The target is a DUF3846 domain-containing protein.

Target sequence: MKAIRKLIRADGAETELHGPHALQDVRQMIGADALDTVSLADRVHVMLVDDEGILKNLPVNPAATRLYQDARGVPHQIRGDVVIVPDSDYAREA

Starting antibody Fv, numbered sequentially along each chain: VH: EVQLVESGGGLVQPGGSLRLSCAASGFTVSLYRMTWVRQAPGKGLEWIGYIYPLDSSTYYASWAKSRSTISRDTSKNTVYLQMGSLRAEDMAVYYCARDIGGGLHSMDAWGQGTTVTVSS VL: AIRMTQSPSSFSASTGDRVTITCQASESIGRYLSWYQQKPGKAPKLLIYYASLLQSGVPSRFSGSGSGTDFTLTISSLQPEDFATYYCAQGPLRKNKPSVFGGGTKVEIK

Backbone model:
């Protein structure tokens, strides 16, 4: 399985990320005070999101929303920039 | 398959302490908010506290914060609740639960619970 | 702190009945409201999250509605396996906020 690490902006821009990043760096990349997680449909990757995206009224992220709907099958929207990483990047980190 | 299994319950004496474990399988525990909830016999559900994903910050109910610690060991994929100064009112079934994620703040997976009995 | 008030605390119903359970928050919680089902000796099971989203594997006879302070769980046609206690819960609105449960509603067989 190919490891995917990328930043997806709400405006559609995608940036490949190189190597695992510390949680503080992910928070800064997407401007989040608190992170939350969505397990993706492949059960290998997770999408890290701003836990307060709804409260902040961040713009809808169409690509992240599609990934969420593929994983959960419900009509809910993901807001703000997101980071996709293998869940294994954090399996041993506290 | 997502599973949560609590352990560490049993009989404790007043003034004593407990250390409960919540072993997770099918997901990486450090990526999710993990919550402890209890239920006294014949009573409703009572939130205790949670450990936040990724950065390990914790937050507790006001009644619990002075005597409770929630922690996690990522190498064992396990979350813990330690509580001291136990009293009769702490007799309950203790559950751990996983947040559904995505900023939606609901608990989509629960363990079977472990029972703590406080002797009188 | 936010209080969650469920109504009724209990009631009796027959198989096939339409059942409505309500939950009122003491202040607006947006749509951060979930419904759980609990049978004796078992852990709670998530039914509805974000006020109206149906959890995977939950029958379509369950539905949720509401926003702000007033929320409703509806069972369109009660089945024998639906006799249980139902809890509403407010999820944390942001980091370092509590989660709060309602007092529960017991649905008993008539």
């Amino acid at each position: 399985m190919k490891a995917i690490r990328k930043l997806i902006r709400a405006d559609g821009a995608e940036t490949e990320l190189h190597g695992p990043h510390a949680l503080q760096d992910v928070r800064q990349m997407i401007g989040a005070d608190a992170l939350d997680t969505v397990s993706l449909a492949d059960r290998v990757h997770v999408m890290l999101v701003d836990d307060e995206g709804i409260l902040k009224n961040l713009p809808v992220n169409p690509a992240a929303t599609r990934l969420y709907q593929d994983a959960r099958g419900v009509p809910h929207q993901i807001r703000g920039d997101v980071v996709i990483v293998p869940d294994s990047d954090y399996a041993r980190e506290a | 398959e997502v599973q949560l299994v609590e352990s560490g319950g049993g009989l404790v004496q007043p003034g004593g302490s407990l250390r409960l474990s919540c072993a997770a399988s099918g997901f990486t525990v450090s990526l999710y908010r993990m919550t402890w909830v209890r239920q006294a016999p014949g009573k409703g559900l009572e939130w205790i506290g949670y450990i936040y994903p990724l950065d390990s910050s914790t937050y507790y109910a006001s009644w619990a914060k002075s005597r409770s610690t929630i922690s996690r060991d990522t190498s064992k994929n396990t979350v813990y609740l330690q509580m001291g100064s136990l009293r009769a009112e702490d007799m309950a079934v203790y559950y751990c639960a996983r947040d559904i994620g995505g900023g939606l703040h609901s608990m989509d997976a629960w363990g079977q619970g472990t029972t703590v009995t406080v002797s009188s | 702190a936010i209080r969650m008030t469920q109504s009724p605390s209990s009631f009796s119903a027959s198989t096939g009945d339409r059942v409505t359970i309500t939950c009122q928050a003491s202040e607006s919680i947006g749509r951060y409201l979930s419904w759980y089902q609990q049978k004796p000796g078992k852990a709670p099971k998530l039914l509805i999250y974000y006020a109206s989203l149906l959890q995977s594997g939950v029958p379509s006879r369950f539905s949720g509605s509401g926003s702000g302070t007033d929320f409703t769980l509806t069972i369109s046609s009660l089945q024998p396996e639906d006799f249980a206690t139902y809890y509403c819960a407010q999820g944390p609105l942001r980091k370092n906020k509590p989660s709060v449960f309602g007092g529960g509603t017991k649905v008993e067989i008539k």

All structures and changes in binding described here come from computation, not from measurement.

## Mutant 1: the CDR-H2 serine

The first replacement is H:Ser56Arg (H: and L: mark the antibody's heavy and light chains; target residues have no prefix). The serine makes no lasting contact with the target. The mutant is expected to enhance affinity and becomes the parent, the design on which later mutants are built. The arginine packs against Glu93, forms a salt bridge with it and hydrogen-bonds to the Ala94 backbone. Its length and charge probably let it reach an acidic chain end that serine cannot.

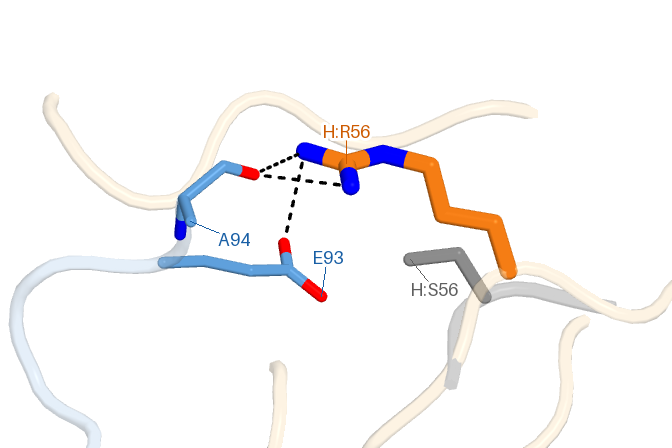
H:Ser56Arg beside Glu93 and Ala94, with the old side chain gray, the new one orange and target residues blue. Dashes in these pictures mark polar contacts in a single prediction; some don't hold up in repeat predictions, and the text doesn't count them.

## Mutant 2: the CDR-L3 lysine

L:Lys95Arg changes a residue that rests on Ala34, near the like charge of Arg27. This replacement is predicted to diminish binding, and the parent stays. The arginine forms a salt bridge with Asp51, but H:Tyr52 loses its hydrogen bond to that aspartate, and both positions lose Ala34. The new pairing may cost more than it supplies.

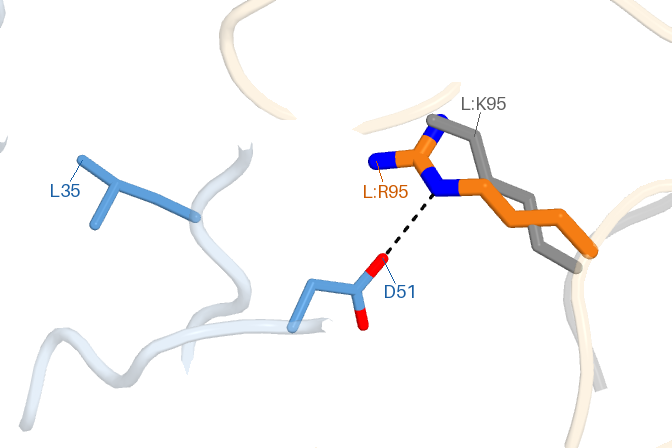
L:Lys95Arg with Leu35 and Asp51, the old binder overlaid on the new pose.

## Mutant 3: across the heavy-chain loops

Here H:Thr28Ile, H:Arg56Gln and H:Gly102Lys are combined. The threonine grazes Asp87, Tyr90 and Ala91, the arginine holds Glu93 and Ala94, and the glycine backbone bonds to Asp36 and Thr37. Together they are expected to reduce affinity and are not kept. The isoleucine packs on Asp87 and Ala91, and the lysine reaches Val49, Asp51, Tyr68 and Ile78. However, the glutamine finds no partner and the backbone pairing with Thr37 disappears; either loss could outweigh the gains.

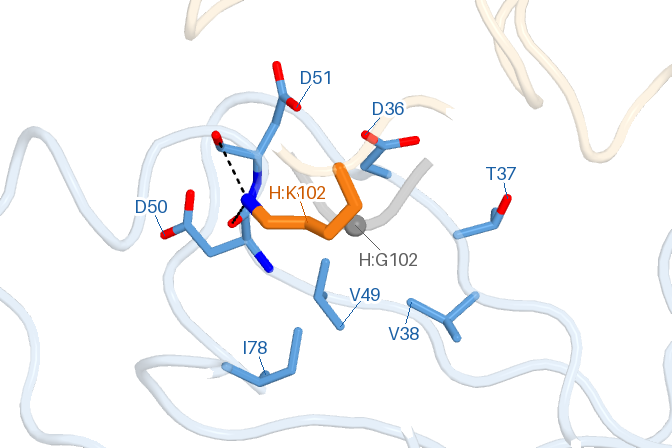
H:Gly102Lys among Asp36, Thr37, Val49, Asp51 and Ile78.

## Mutant 4: the CDR-H1 leucine

H:Leu31Gln replaces a leucine that packs against Thr37, Val46, Asp87 and Tyr90 and bonds to Thr37 through its backbone. The change is predicted to diminish binding sharply, so the leucine remains. Glutamine makes only a hydrogen bond to Ser39, while H:Tyr32 loses its own bond to that serine. A flexible amide apparently fills this site poorly.

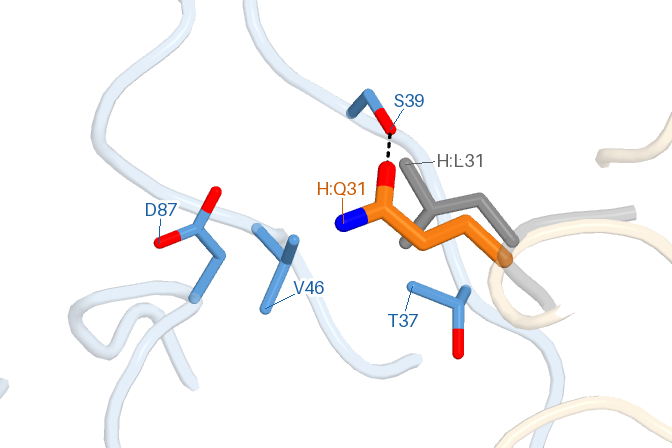
H:Leu31Gln with Thr37, Ser39, Val46 and Asp87, the old binder overlaid on the new pose.

## Mutant 5: CDR-L1 and CDR-L2

This mutant carries L:Tyr32Ile, L:Tyr50Asp and L:Leu53Ile. In the parent, L:Tyr32 brushes Ile54 and Leu55, L:Tyr50 lies against Ile54 and His76, and L:Leu53 covers Val74, Pro75 and His76. The set is expected to reduce affinity and is dropped. L:Ile32 packs on Ile54 and Leu55, but the aspartate makes only glancing contact and L:Ile53 retains just Pro75. Thinner packing and a charge beside nonpolar Ile54 are plausible causes.

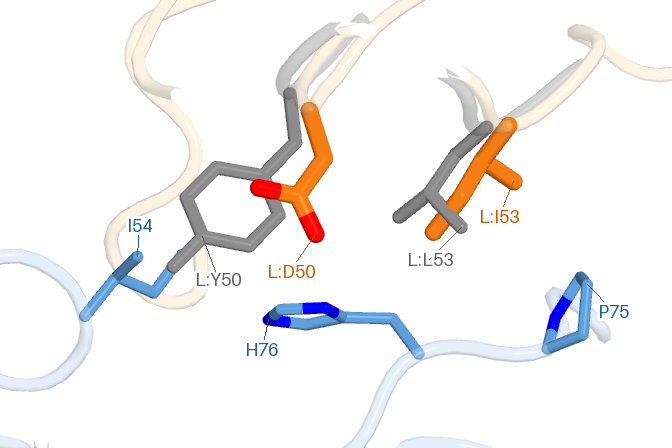
L:Leu53Ile and L:Tyr50Asp with Ile54, Pro75 and His76, the old binder overlaid on the new pose.

## Mutant 6: CDR-H2 and CDR-H3

H:Tyr52Asn, H:Arg56Gly and H:Asp99Leu replace, respectively, a tyrosine touching Ala34 and Asp51, the arginine at Glu93 and Ala94, and an aspartate near the similarly charged Asp36. The combination is expected to reduce affinity greatly, leaving the parent in place. None of the new residues holds a steady contact, and the pose shifts. Any relief of repulsion seems small beside the loss of the CDR-H2 contacts.

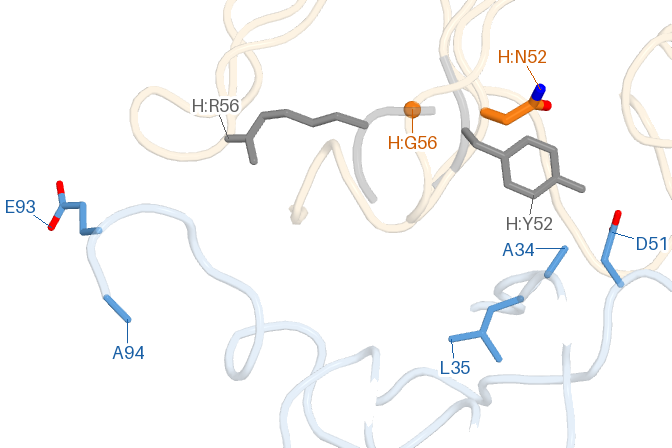
H:Tyr52Asn and H:Arg56Gly with Ala34, Asp51, Glu93 and Ala94.

## Mutant 7: two tyrosines and a leucine

The replacements are H:Tyr32Asp, L:Tyr50Val and L:Leu93Ser. The heavy-chain tyrosine bonds to Ser39, the light-chain tyrosine packs on Ile54 and His76, and the leucine skims Leu55. Predicted to diminish binding, this mutant is set aside. The aspartate keeps Ser39 and adds a salt bridge with Arg72, the valine retains only Ile54, and the serine grazes Asp51. H:Leu31 also loses packing on Thr37 and Tyr90, but the contacts identify no clear cause.

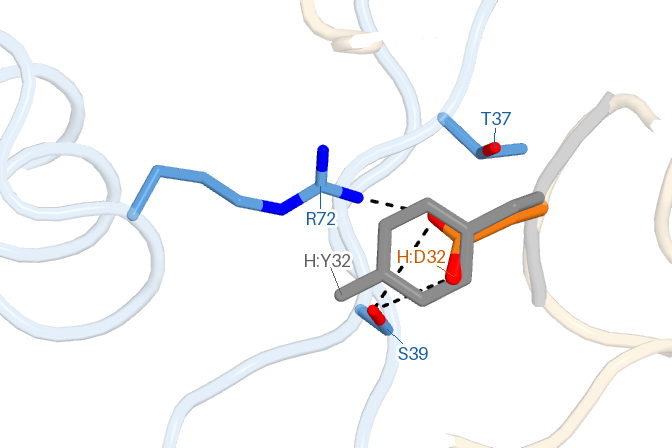
H:Tyr32Asp with Thr37, Ser39 and Arg72, the old binder overlaid on the new pose.

## Mutant 8: positions near Asp51 and His76

H:Tyr52Phe, H:Leu104Phe and L:Tyr50Val come next. H:Tyr52 contacts Ala34 and Asp51, H:Leu104 rests on His76, and L:Tyr50 spans Ile54 and His76. The mutant is predicted to boost binding, and all three replacements pass into the new parent. H:Phe104 packs among Ile54, Tyr68 and Ile78, L:Val50 keeps Ile54, and H:Phe52 has no steady contact. The ring plausibly fills a hydrophobic patch, perhaps with room freed by the smaller valine, although no replacement can be credited alone.

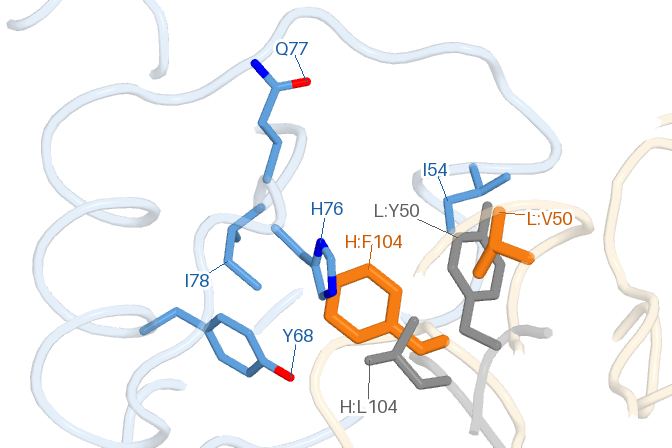
H:Leu104Phe and L:Tyr50Val with Ile54, Tyr68, His76 and Ile78.

## Mutant 9: the CDR-H2 leucine

H:Leu54Ser shortens a side chain that now packs against Leu23, Thr37 and Tyr90. It is expected to reduce affinity and is not adopted. The serine touches Leu23 and Leu35, the pose moves, and H:Phe104 loses Ile54 and Ile78. The leucine's nonpolar bulk may therefore help seat the whole antibody.

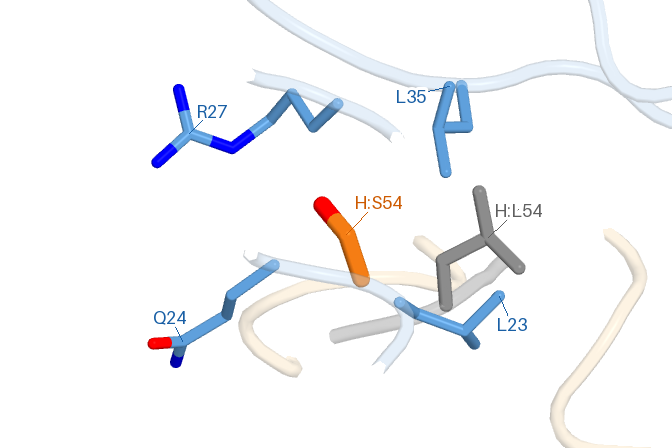
H:Leu54Ser with Leu23, Gln24, Arg27 and Leu35, the old binder overlaid on the new pose.

## Mutant 10: CDR-H1, CDR-H3 and CDR-L2

H:Leu31His is joined by H:Phe104Leu and L:Val50Tyr. H:Leu31 currently contacts Thr37 and Asp87, the phenylalanine sits among Ile54, Tyr68 and Ile78, and the valine touches Ile54. These changes are predicted to diminish binding markedly, and the parent stands. The histidine keeps the Thr37 bond and adds hydrogen bonds to Ser39 and Asp87. H:Leu104 reaches only His76, which L:Tyr50 also regains, so vacating the hydrophobic patch is a likely cost.

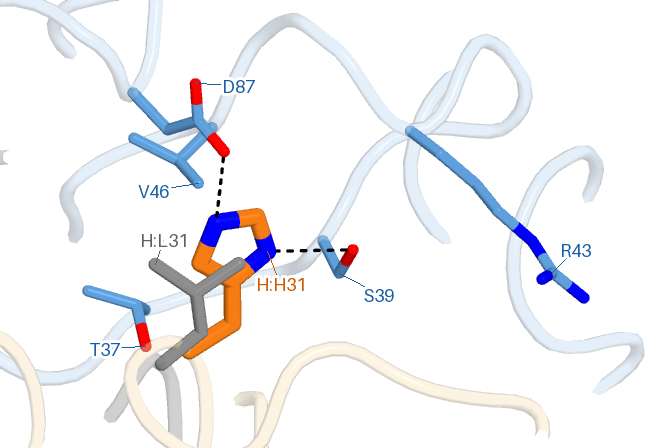
H:Leu31His with Thr37, Ser39, Arg43, Val46 and Asp87.

## Mutant 11: heavy-chain position 31

H:Leu31His is now made alone, again replacing the leucine at Thr37 and Asp87. It is expected to leave affinity essentially unchanged, and leucine is retained. Histidine bonds to Thr37, Ser39 and Asp87 and packs against Arg43, Val44 and Val46. Unlike glutamine, it preserves the backbone bond and packing, which may explain the tolerance; its extra polar bonds may merely replace bonds to water. The previous mutant's predicted loss thus points to H:Phe104Leu and L:Val50Tyr.

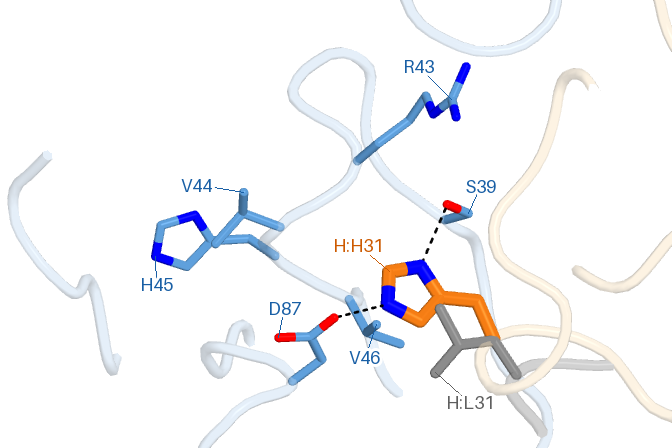
H:Leu31His with Ser39, Arg43, Val44, Val46 and Asp87.

## Mutant 12: CDR-H3, CDR-L2 and CDR-L3

H:Phe104Leu and L:Val50Tyr are paired with L:Lys95Arg. The phenylalanine contacts Ile54, Tyr68 and Ile78, the valine Ile54, and the lysine Ala34. This mutant is expected to reduce affinity substantially and is discarded. The arginine stays on Ala34, the leucine and tyrosine both meet His76, and H:His105 loses contacts with Asp51. The result again suggests that the H:Phe104 and L:Val50 pair matters, although the arginine may contribute.

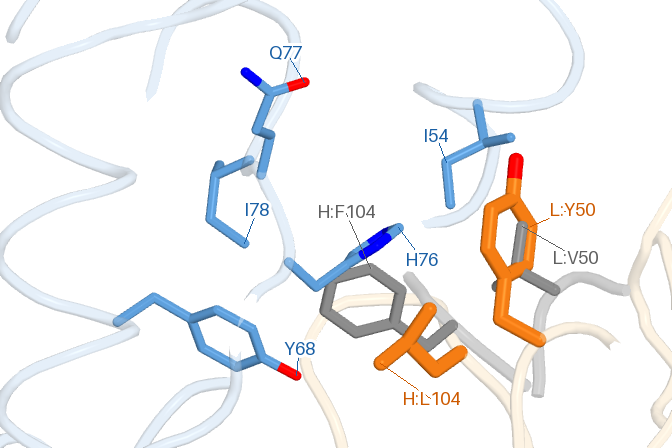
H:Phe104Leu and L:Val50Tyr with Ile54, Tyr68, His76 and Ile78.

## Mutant 13: a proline, a glycine and a serine

In H:Pro53Phe, H:Gly102His and L:Ser56Leu, the outgoing proline packs on Thr37, the glycine bonds to Asp36 and Thr37, and the serine grazes Val74. The trio is predicted to diminish binding strongly and goes no further. The phenylalanine spreads over Leu35, Asp36 and Thr37, while the leucine still only grazes Val74. Histidine, like lysine earlier, keeps the Asp36 bond but loses the Thr37 pairing, hinting that a side chain here disturbs the loop's fit.

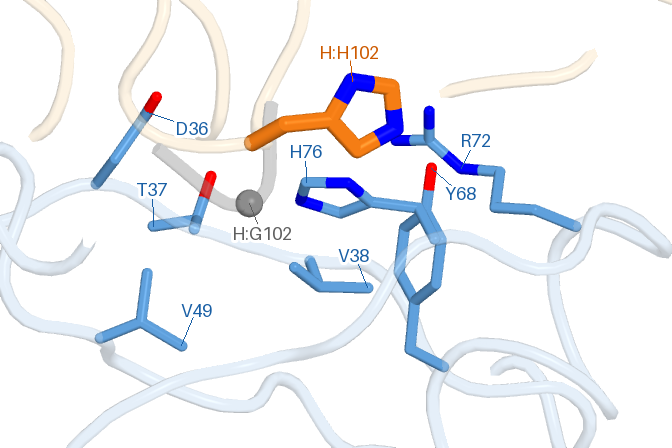
H:Gly102His with Asp36, Thr37, Val49, Tyr68 and Arg72.

## Mutant 14: residues with backbone bonds

H:Ile100Asp, L:Tyr32Ile and L:Leu54Thr are made together. The backbones of H:Ile100 and L:Leu54 bond to Arg72 and His76, respectively; L:Tyr32 now packs on Ile54 and Leu55 and bonds to the latter's backbone. The mutant is expected to reduce affinity considerably, so the parent is unchanged. The aspartate adds a salt bridge with Arg72, but both light-chain positions lose steady contact, which the added charge pair apparently cannot offset.

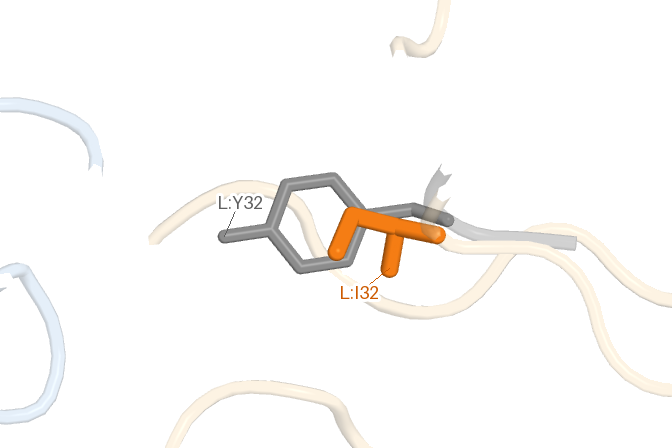
L:Tyr32Ile, the old binder overlaid on the new pose, with no target residue near enough to be drawn.

## Mutant 15: CDR-H3 and CDR-L3

H:Gly103Leu, H:Phe104Ser and L:Lys95Arg replace the glycine bonded to Asp36, the phenylalanine in the hydrophobic patch and the lysine on Ala34. They are predicted to diminish binding severely and are not retained. The leucine packs on Ile54 and His76 but gives up Asp36, the serine scarcely reaches His76, and the arginine keeps Ala34. H:Gly102 also loses its Thr37 pairing. Losing both the ring and these backbone bonds is the likely explanation.

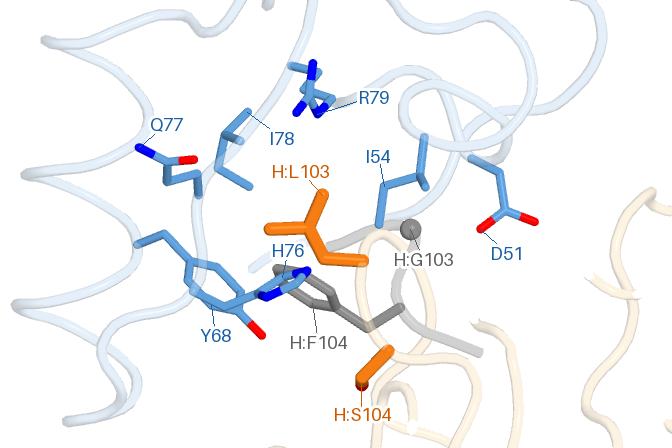
H:Gly103Leu and H:Phe104Ser with Asp51, Ile54, Tyr68, His76 and Ile78.

## What the predictions favor

The best design overall is mutant 8, which differs from the start by H:Tyr52Phe, H:Ser56Arg, H:Leu104Phe and L:Tyr50Val. It is expected to enhance affinity greatly over the starting antibody, and its interface is modelled with confidence.

Final sequence: VH: EVQLVESGGGLVQPGGSLRLSCAASGFTVSLYRMTWVRQAPGKGLEWIGYIFPLDRSTYYASWAKSRSTISRDTSKNTVYLQMGSLRAEDMAVYYCARDIGGGFHSMDAWGQGTTVTVSS VL: AIRMTQSPSSFSASTGDRVTITCQASESIGRYLSWYQQKPGKAPKLLIYVASLLQSGVPSRFSGSGSGTDFTLTISSLQPEDFATYYCAQGPLRKNKPSVFGGGTKVEIK

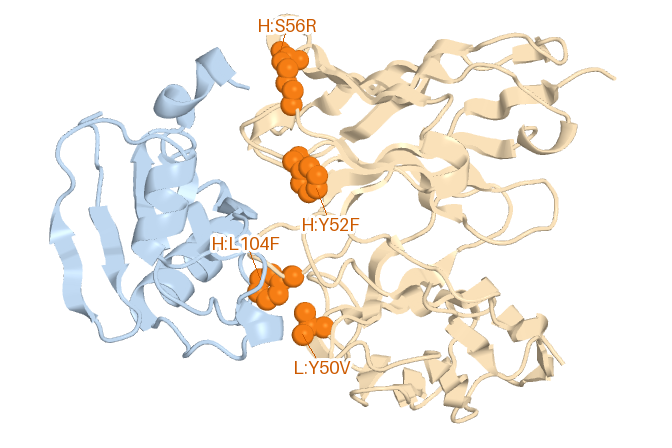
The final complex, with the target pale blue, the binder pale orange and side chains that differ from the start as orange spheres.

The predictions favor an aromatic H:Phe104 against Ile54, Tyr68 and Ile78, together with a small nonpolar L:Val50, although their contributions are not separated. Glycines at H:102 and H:103 appear suited to backbone bonding with Asp36 and Thr37. H:54 prefers leucine to serine against Leu23, Thr37 and Tyr90, while H:31 accepts leucine or histidine, both of which pack and keep the Thr37 bond. H:56 favors a long, basic arginine at the target's chain end, where it finally contacts Ala94. L:Tyr32 on Ile54 and Leu55, H:Arg33 and H:His105 at Asp51, and L:Arg94 at Glu52 also support the modelled interface.

The predictions argue against glutamine at H:31, arginine at L:95 and stripping nonpolar bulk from H:54 or H:104. They also discourage trading packing or backbone bonds for new salt bridges, since the mutants that add one to Asp51 or Arg72 are all expected to reduce affinity.